# Lecture Notes: Designing a Minibinder Against a Helix-Turn-Helix Protein

The target was a helix-turn-helix protein, and the sequence shown may be only one of its domains. This fold is best known from proteins that bind DNA.

Target sequence: MLKTEQQVNVFSDEGDDTLGGRLSSARDAAGISTGSLANQLGVQEETVVAWESDRSEPRPSLLLDLAGIFGVSPIWLMTGAGEGPAEMTDERALEAVKIELSRLQSAYKDMGRLIEATNRQLEKLDYQLKLRNVGKGVAH

The site was mostly helical. The stretch from Asp90 to Asp126 offered a greasy face, including Leu94, Val97, Leu104, Met111, Leu114, Ile115 and Thr118, edged by charged residues such as Glu100, Arg103 and Asp110. Nearby lay an acidic loop, Asp13 to Asp17, and a polar helical patch around Ser24, Ser25 and Asp28.

The binder was an 80-residue minibinder of three helices, with helix 1 supplying most of the contacts.

Starting binder: MSALQELLRALRSLRGVFRRNKRRFERFLSGRIGENRREELREIIDEFKEDLEELFEENPALAEFSDEFDEFMDELEEIV

Every structure and every change in binding described here was computed by a predictive model; nothing was measured at the bench. Each candidate carried one or more mutations, written like F25Y (Phe25 replaced by Tyr), and was compared with the best design so far. A mutation was carried forward only if its candidate became the new best.

## 1. F25Y + L29M

With F25Y + L29M, both in helix 1, the binder may well have bound the target less avidly, so the starting design stayed the best so far. Phe25 had packed against the target's Met111 and Leu114. Tyr25 kept both and added Ile115. Leu29 had touched Ala117, Thr118 and Gln121, and Met29 lost Gln121. One possible reason is that tyrosine brought a polar hydroxyl to a largely greasy patch, but the two mutations were not separated.

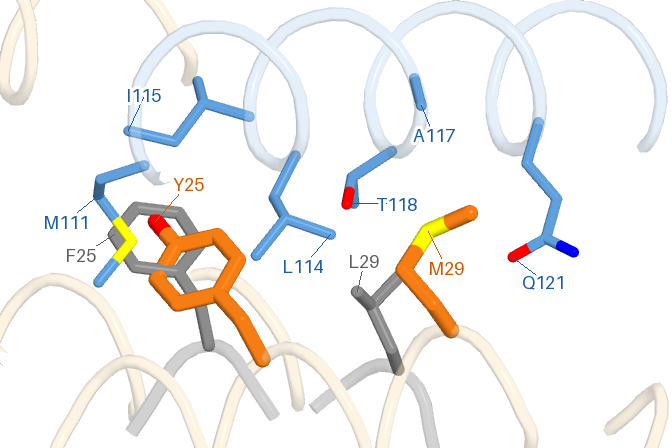
Close-up of F25Y and L29M, old side chains gray, new ones orange, with target residues including Met111, Leu114, Ala117 and Gln121 in blue. Each close-up shows one of several predicted models, with close polar atoms joined by dashes; the text counts only contacts that most of the models share.

## 2. G16A + R19L + F25M

Assessed with G16A + R19L + F25M, all in helix 1, the binder was predicted to outperform the best design so far and replaced it. Neither residue 16 nor residue 19 had a steady target contact before or after. At position 25, Phe had packed on the target's Met111 and Leu114, whereas Met reached Leu114, Ile115 and Thr118. Methionine's flexible, greasy side chain plausibly suited that patch, though the gain belonged to all three mutations together.

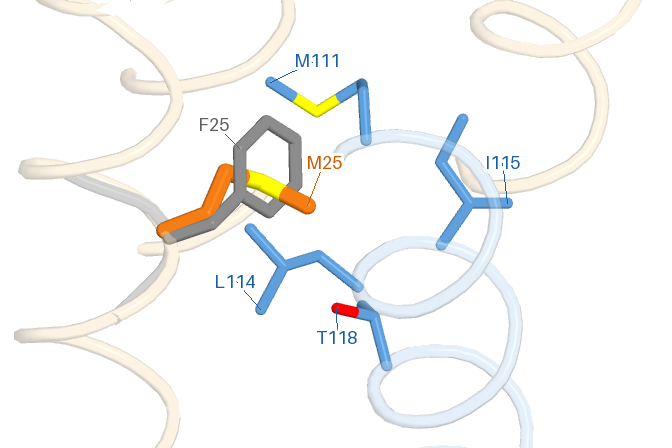
Close-up of F25M, with the old binder laid onto the new pose and target residues Met111, Leu114, Ile115 and Thr118.

## 3. L8Y + R12K

Adding L8Y + R12K to helix 1 was expected to make binding tighter, and both mutations were carried forward. Leu8 had packed on the target's Ala96, Val97 and Glu100. Tyr8 kept those, added Met88, and hydrogen-bonded to Asp28. Arg12 had paired with Glu100; Lys12 still packed there but now hydrogen-bonded to Ser24, Ser25 and the backbone of Gly21. The binder also shifted in its pose. A likely reason is that both new side chains could satisfy polar groups the old ones had left alone.

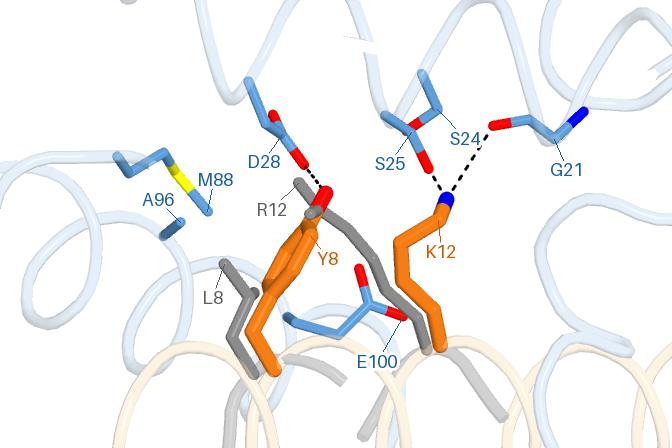
Close-up of L8Y and R12K, with target residues including Gly21, Ser24, Asp28 and Glu100.

## 4. K22S + M25A

K22S + M25A on the target: a probable wash, so the best design so far was kept unchanged. Both residues sit in helix 1. Lys22 had formed a salt bridge with the target's Asp110 and packed on Leu114; Ser22 made only glancing contact with Met111 and Leu114. Ala25 kept Leu114 but lost Thr118. Elsewhere, the binder's Arg23 gained a hydrogen bond to the backbone of Asp54, and Glu26 gained a salt bridge with Arg55. These new polar contacts may have offset the losses.

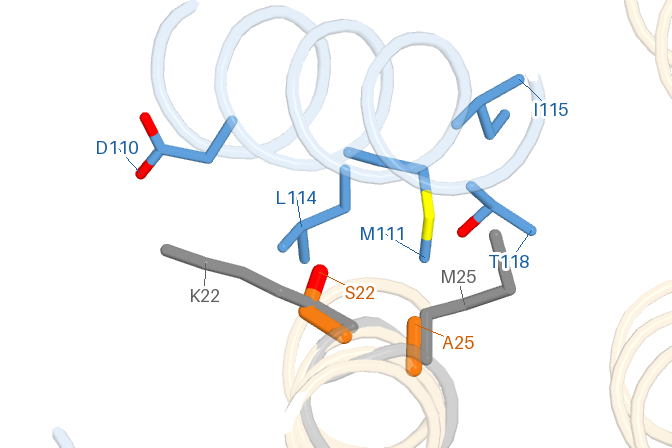
Close-up of K22S and M25A, with target residues Asp110, Met111, Leu114, Ile115 and Thr118.

## 5. S13A + R15Y

With S13A + R15Y, the binder may well have bound the target less avidly, and neither helix 1 mutation was kept. Ser13 had packed on the target's Glu14 and hydrogen-bonded to the backbone of Gly15; Ala13 touched nothing steadily. Arg15 had formed a salt bridge with Glu100, despite sitting near the like-charged Arg103. Tyr15 packed on Arg103, Leu104 and Ala107 instead. The pose shifted, and Tyr8 lost its hydrogen bond to Asp28. The loss of polar and charged partners probably mattered, but which mutation cost more is unknown.

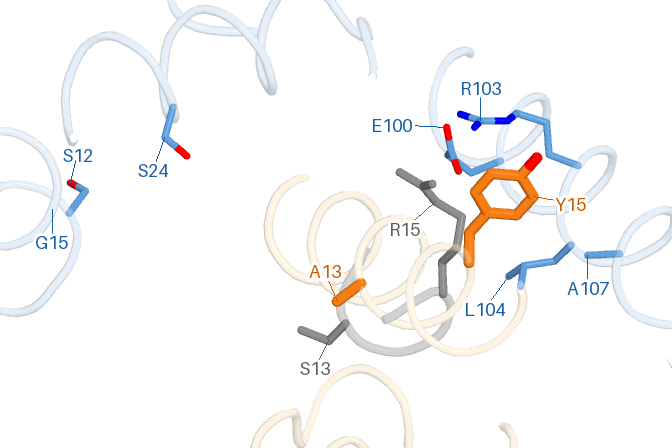
Close-up of S13A and R15Y, with target residues including Gly15, Glu100, Arg103 and Leu104.

## 6. L29V + P60M

Assessed with L29V + P60M, the binder was predicted to perform like the best design so far, which therefore stood. Residue 29 lies near the end of helix 1, and residue 60 in a loop away from the target. Val29 kept the packing on the target's Ala117 and Thr118 but lost Gln121, to which its backbone now hydrogen-bonded. Residue 60 had no steady contact either way. Valine is still greasy, which may be why little changed.

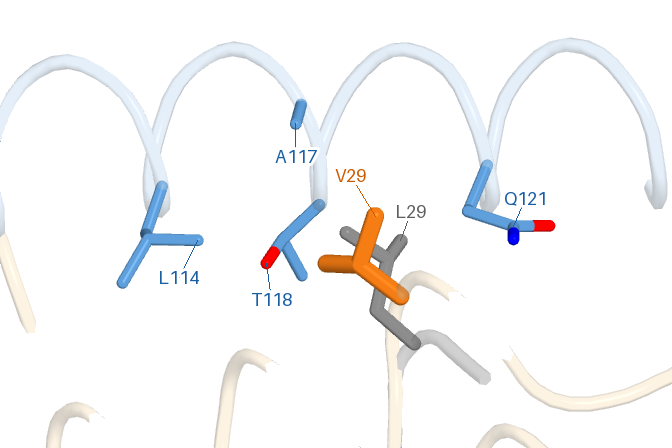
Close-up of L29V, with target residues Leu114, Ala117, Thr118 and Gln121.

## 7. L19R + L29F

Adding L19R + L29F to helix 1 was expected to make binding tighter, and the pair was carried forward. Leu19 had touched nothing steadily; Arg19 came loosely within reach of the target's Glu14, Thr18 and Asp54. Phe29 kept Ala117 and Gln121, lost Thr118, and gained a backbone hydrogen bond to Gln121. Against that, Ser13 lost its hydrogen bond to Gly15, and Lys12 now sat near the like-charged Arg103. A positive charge beside acidic residues plausibly helped, though the contributions were not isolated.

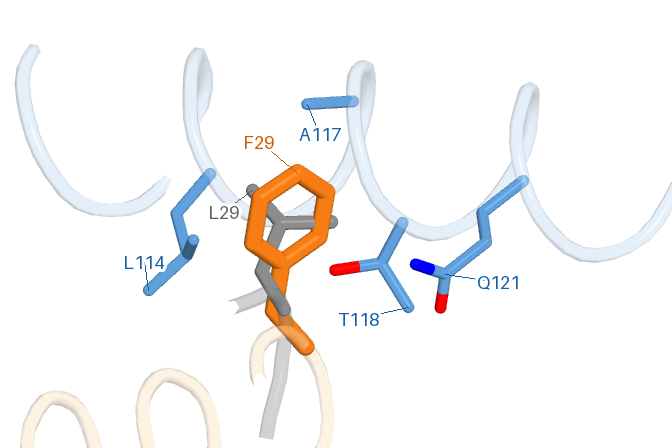
Close-up of L29F, with target residues Leu114, Ala117, Thr118 and Gln121.

## 8. E75A + I79M

E75A + I79M on the target: a probable wash, so neither helix 3 mutation was kept. Glu75 had hydrogen-bonded to the target's Tyr108, and Ala75 made no steady contact. Met79 packed on Ile115, as Ile79 had. The lost hydrogen bond may have been worth little, although a small benefit from methionine could have hidden its cost.

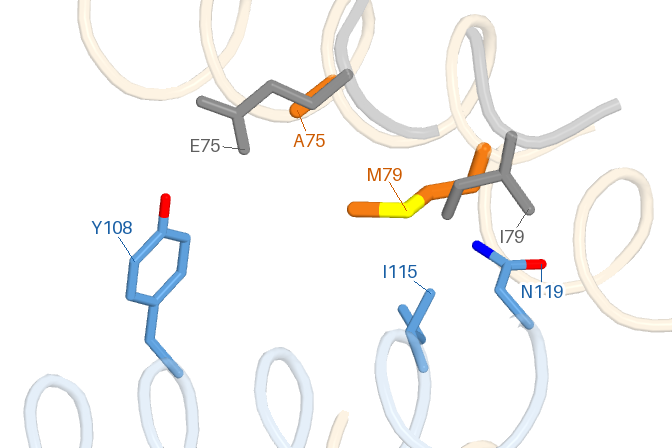
Close-up of E75A and I79M, with target residues Tyr108, Ile115 and Asn119.

## 9. K12R + S13A + I79L

With K12R + S13A + I79L, two mutations in helix 1 and one in helix 3, the binder may well have bound the target less avidly, and the best design so far remained in place. Arg12 gained salt bridges with the target's Asp16, Asp28 and Glu100, and kept hydrogen bonds to Ser24 and the Gly21 backbone, but lost the one to Ser25. Ala13 gave up a slight contact with Asp13 and Gly15. Leu79 kept Ile115 and added Asn119. On paper this looks like a gain, so the contacts do not explain the result.

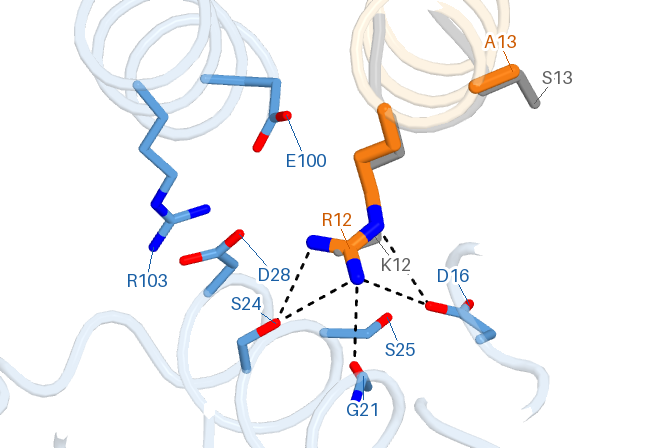
Close-up of K12R and S13A, with target residues including Asp16, Ser24, Ser25, Asp28 and Glu100.

## 10. L14K + R15Y

Assessed with L14K + R15Y, the binder was predicted to fall far below the best design so far, and both helix 1 mutations were dropped. Leu14 had packed on the target's Leu104, while Arg15 had paired with Glu100 and packed on Arg103 and Leu104. The model could not place the changed binder reliably, so there are no new contacts to interpret. Putting a charged lysine where leucine had met leucine is a plausible cause, but R15Y came with it.

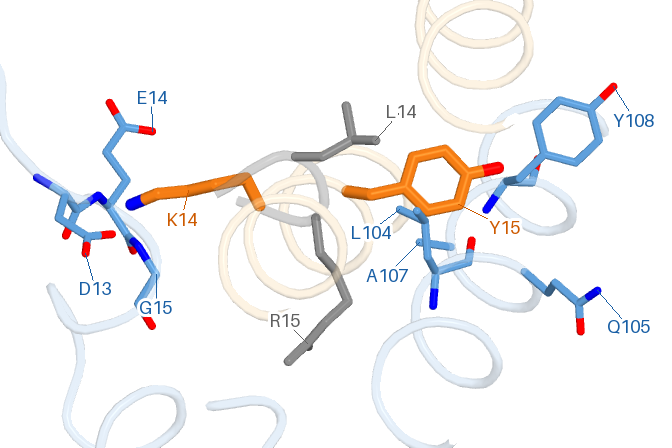
Close-up of L14K and R15Y, with the variant laid onto the earlier design's pose and target residues including Glu14, Leu104, Ala107 and Tyr108.

## 11. Y8I + L11K + E75R

Adding Y8I + L11K + E75R was expected to make binding much weaker, so none of the three was kept. Tyr8 and Leu11 are in helix 1, Glu75 in helix 3. Tyr8 had hydrogen-bonded to the target's Asp28 and packed on its neighbors, Leu11 had packed on Glu100 and Leu101, and Glu75 had hydrogen-bonded to Tyr108. Again no trustworthy placement emerged. Isoleucine cannot replace tyrosine's hydrogen bond, and lysine is a poor match for Leu101; either could have contributed.

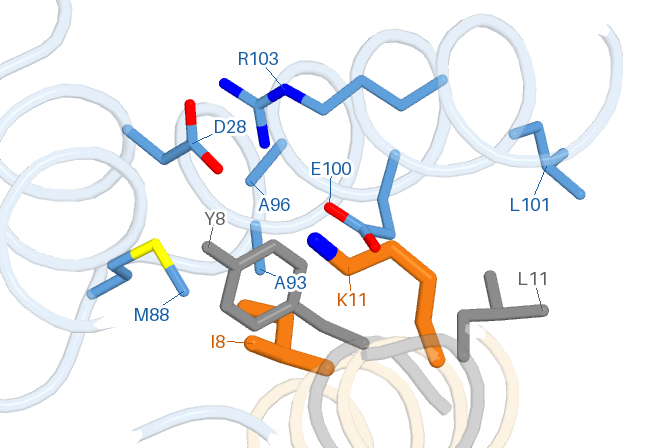
Close-up of Y8I and L11K, with the variant laid onto the earlier design's pose and target residues including Asp28, Met88, Glu100 and Leu101.

## 12. Y8L + L41V + E75R

Y8L + L41V + E75R on the target: a probable large impairment, leaving the best design so far untouched. These mutations fell in helices 1, 2 and 3 respectively. Leu8 kept the greasy contacts with the target but lost Asp28. Val41 still packed on Thr118 and Leu122, and Arg75 still hydrogen-bonded to Tyr108. Nearby, Arg9 lost its salt bridge with Asp16, and Lys12 lost its hydrogen bond to Gly21 while gaining a salt bridge with Asp28. The missing tyrosine hydroxyl is the likeliest culprit, though not an isolated one.

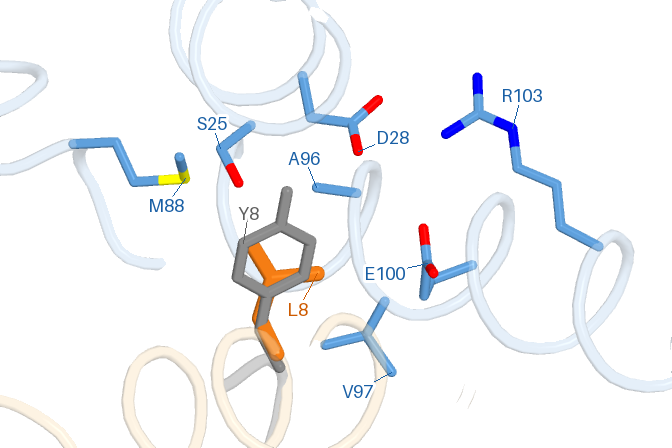
Close-up of Y8L, with target residues including Asp28, Met88, Ala96, Val97 and Glu100.

## 13. R9N + M25Q

With R9N + M25Q, both in helix 1, the binder may well have bound the target far less avidly, and it was set aside. Arg9 had formed a salt bridge with the target's Asp16; Asn9 made no steady contact. Met25 had packed on Leu114 and Thr118, but Gln25 kept only Leu114. The pose shifted, and Phe18 lost Met111. The candidate had given up a charge pair and placed a polar amide on a greasy patch, and either change may have hurt.

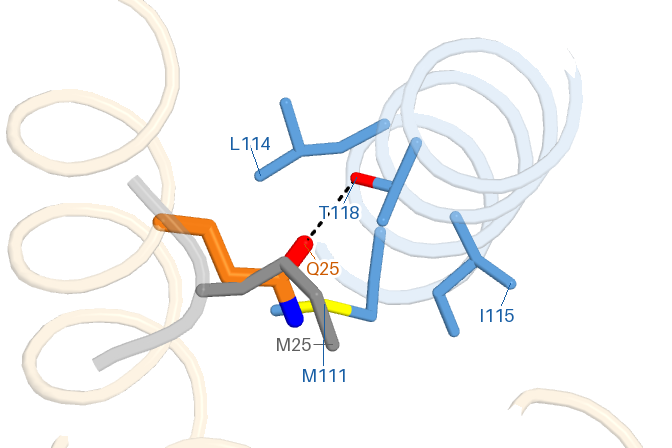
Close-up of M25Q, with target residues Met111, Leu114, Ile115 and Thr118.

## 14. K12N + S13R

Assessed with K12N + S13R, the binder was predicted to fall far short of the best design so far, which was retained. In helix 1, Lys12 had bonded to the target's Gly21 backbone, Ser24 and Ser25. Asn12 reached only Glu100, and Arg13 made no steady contact. The pose shifted; Tyr8 lost Asp28, and Arg9 lost Asp16. Asparagine is shorter than lysine and uncharged, which probably contributed.

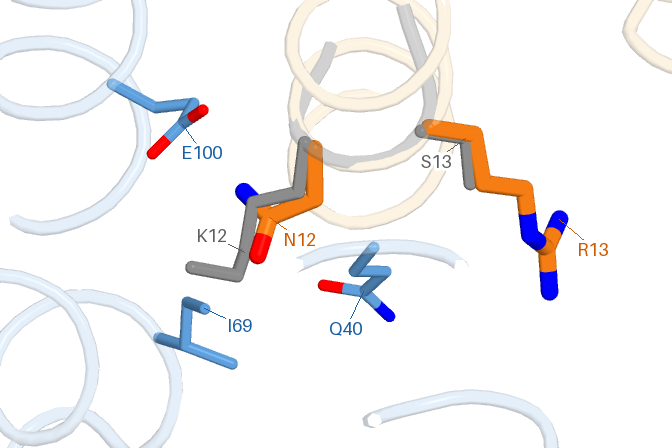
Close-up of K12N and S13R, with the old binder laid onto the new pose and target residues Gln40, Ile69 and Glu100.

## 15. Q5F + F29T

Adding Q5F + F29T to helix 1 was expected to make binding weaker, so the best design so far was unchanged. Gln5 had hydrogen-bonded to the target's Met88 backbone; Phe5 packed on Glu87 and Met88 instead. Thr29 kept the backbone hydrogen bond to Gln121 but lost the side-chain packing on Ala117 and Gln121. Threonine is smaller and more polar than phenylalanine, which may explain part of the loss.

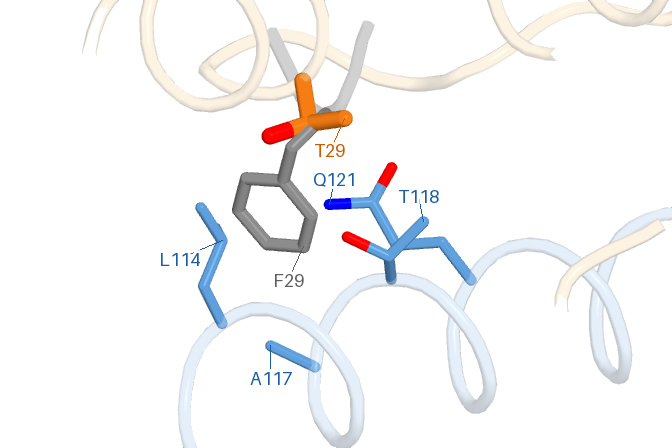
Close-up of F29T, with target residues Leu114, Ala117, Thr118 and Gln121.

## 16. R20P + M25F

R20P + M25F on the target: a probable large impairment, and neither helix 1 mutation went forward. Arg20 had formed a salt bridge with the target's Glu14, which Pro20 could not. Phe25 packed on Met111, Leu114 and Ile115, giving up Thr118. Arg9 also lost its salt bridge with Asp16. Proline disfavors the middle of a helix, so R20P is the likelier cause, although M25F was not tested apart from it.

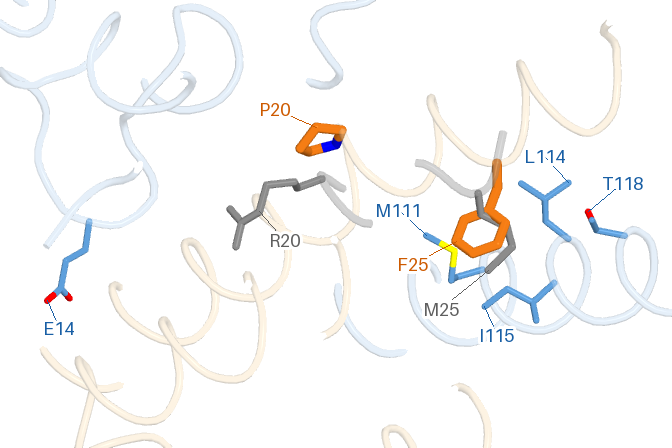
Close-up of R20P and M25F, with target residues Glu14, Met111, Leu114, Ile115 and Thr118.

## 17. F29L + I79V

With F29L + I79V, in helices 1 and 3, the binder may well have bound the target more avidly, and both mutations were carried forward. Leu29 packed on the target's Leu114, Ala117 and Thr118, where Phe29 had touched Ala117 and Gln121; the backbone hydrogen bond to Gln121 remained. Val79 packed on Ile115, just as Ile79 had. Leucine's greasy contacts are the plainest explanation, but I79V may have helped too.

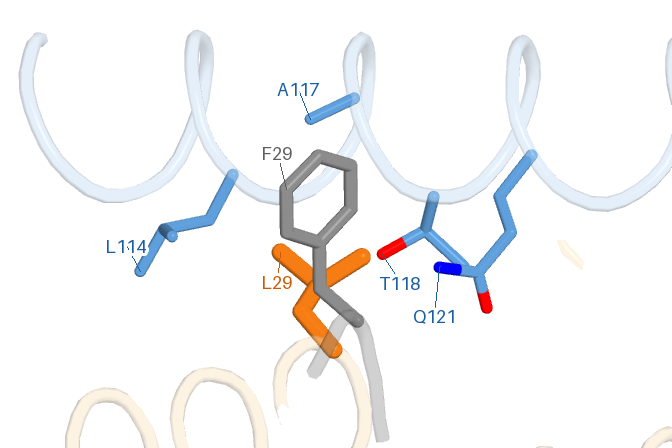
Close-up of F29L, with target residues Leu114, Ala117, Thr118 and Gln121.

## The Final Design

This last candidate was the overall best, predicted to bind far better than the starting design. It differed from the start by L8Y, R12K, G16A, F25M and I79V; residues 19 and 29 had returned to Arg and Leu.

Final binder: MSALQELYRALKSLRAVFRRNKRRMERFLSGRIGENRREELREIIDEFKEDLEELFEENPALAEFSDEFDEFMDELEEVV

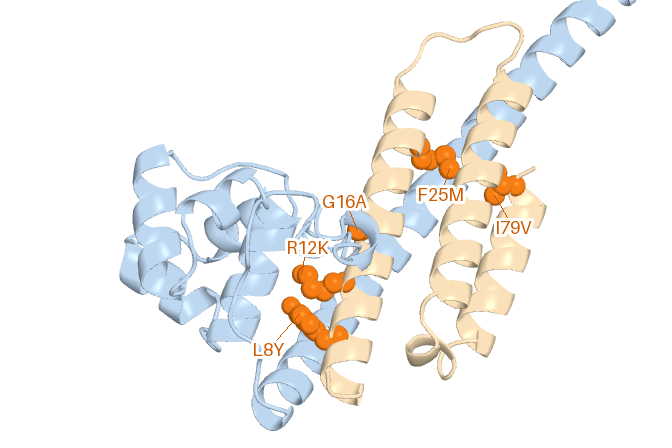
The whole final complex, target pale blue and binder pale orange, with side chains that differ from the start shown as orange spheres.

## What This Target Wants From a Binder

The predictions favor a helix 1 with a greasy face and a polar, mostly positive rim. Along the target's helical stretch, Leu11, Leu14, Phe18, Met25 and Leu29 carried the greasy contacts. Lysine at 11 or 14 appeared only in candidates predicted to be far worse. Position 25 seemed to favor a flexible, greasy side chain and to tolerate alanine, while tyrosine and glutamine both coincided with losses. Position 29 accepted several greasy residues, but threonine came with a loss.

At position 8, tyrosine looked best: it combined packing with a hydrogen bond to the target's Asp28, and both greasy replacements came in much weaker candidates. At position 12, lysine was favored over arginine and asparagine, though always alongside other changes. Arg9, Arg15 and Arg20 faced acidic partners, and every candidate that replaced one was predicted to be worse. Arg19 made similar contacts in the final design, but its own value stayed unresolved. Ser13 was best left alone, again with the caveat of accompanying mutations.

Helix 3 was more forgiving. Position 79 favored a small greasy residue such as valine, with modest evidence, and the hydrogen bond from Glu75 to the target's Tyr108 seemed dispensable. Above all, the predictions advise against charge on the greasy face, proline within helix 1, and trading away the polar contacts to Asp28, Ser24 and Ser25.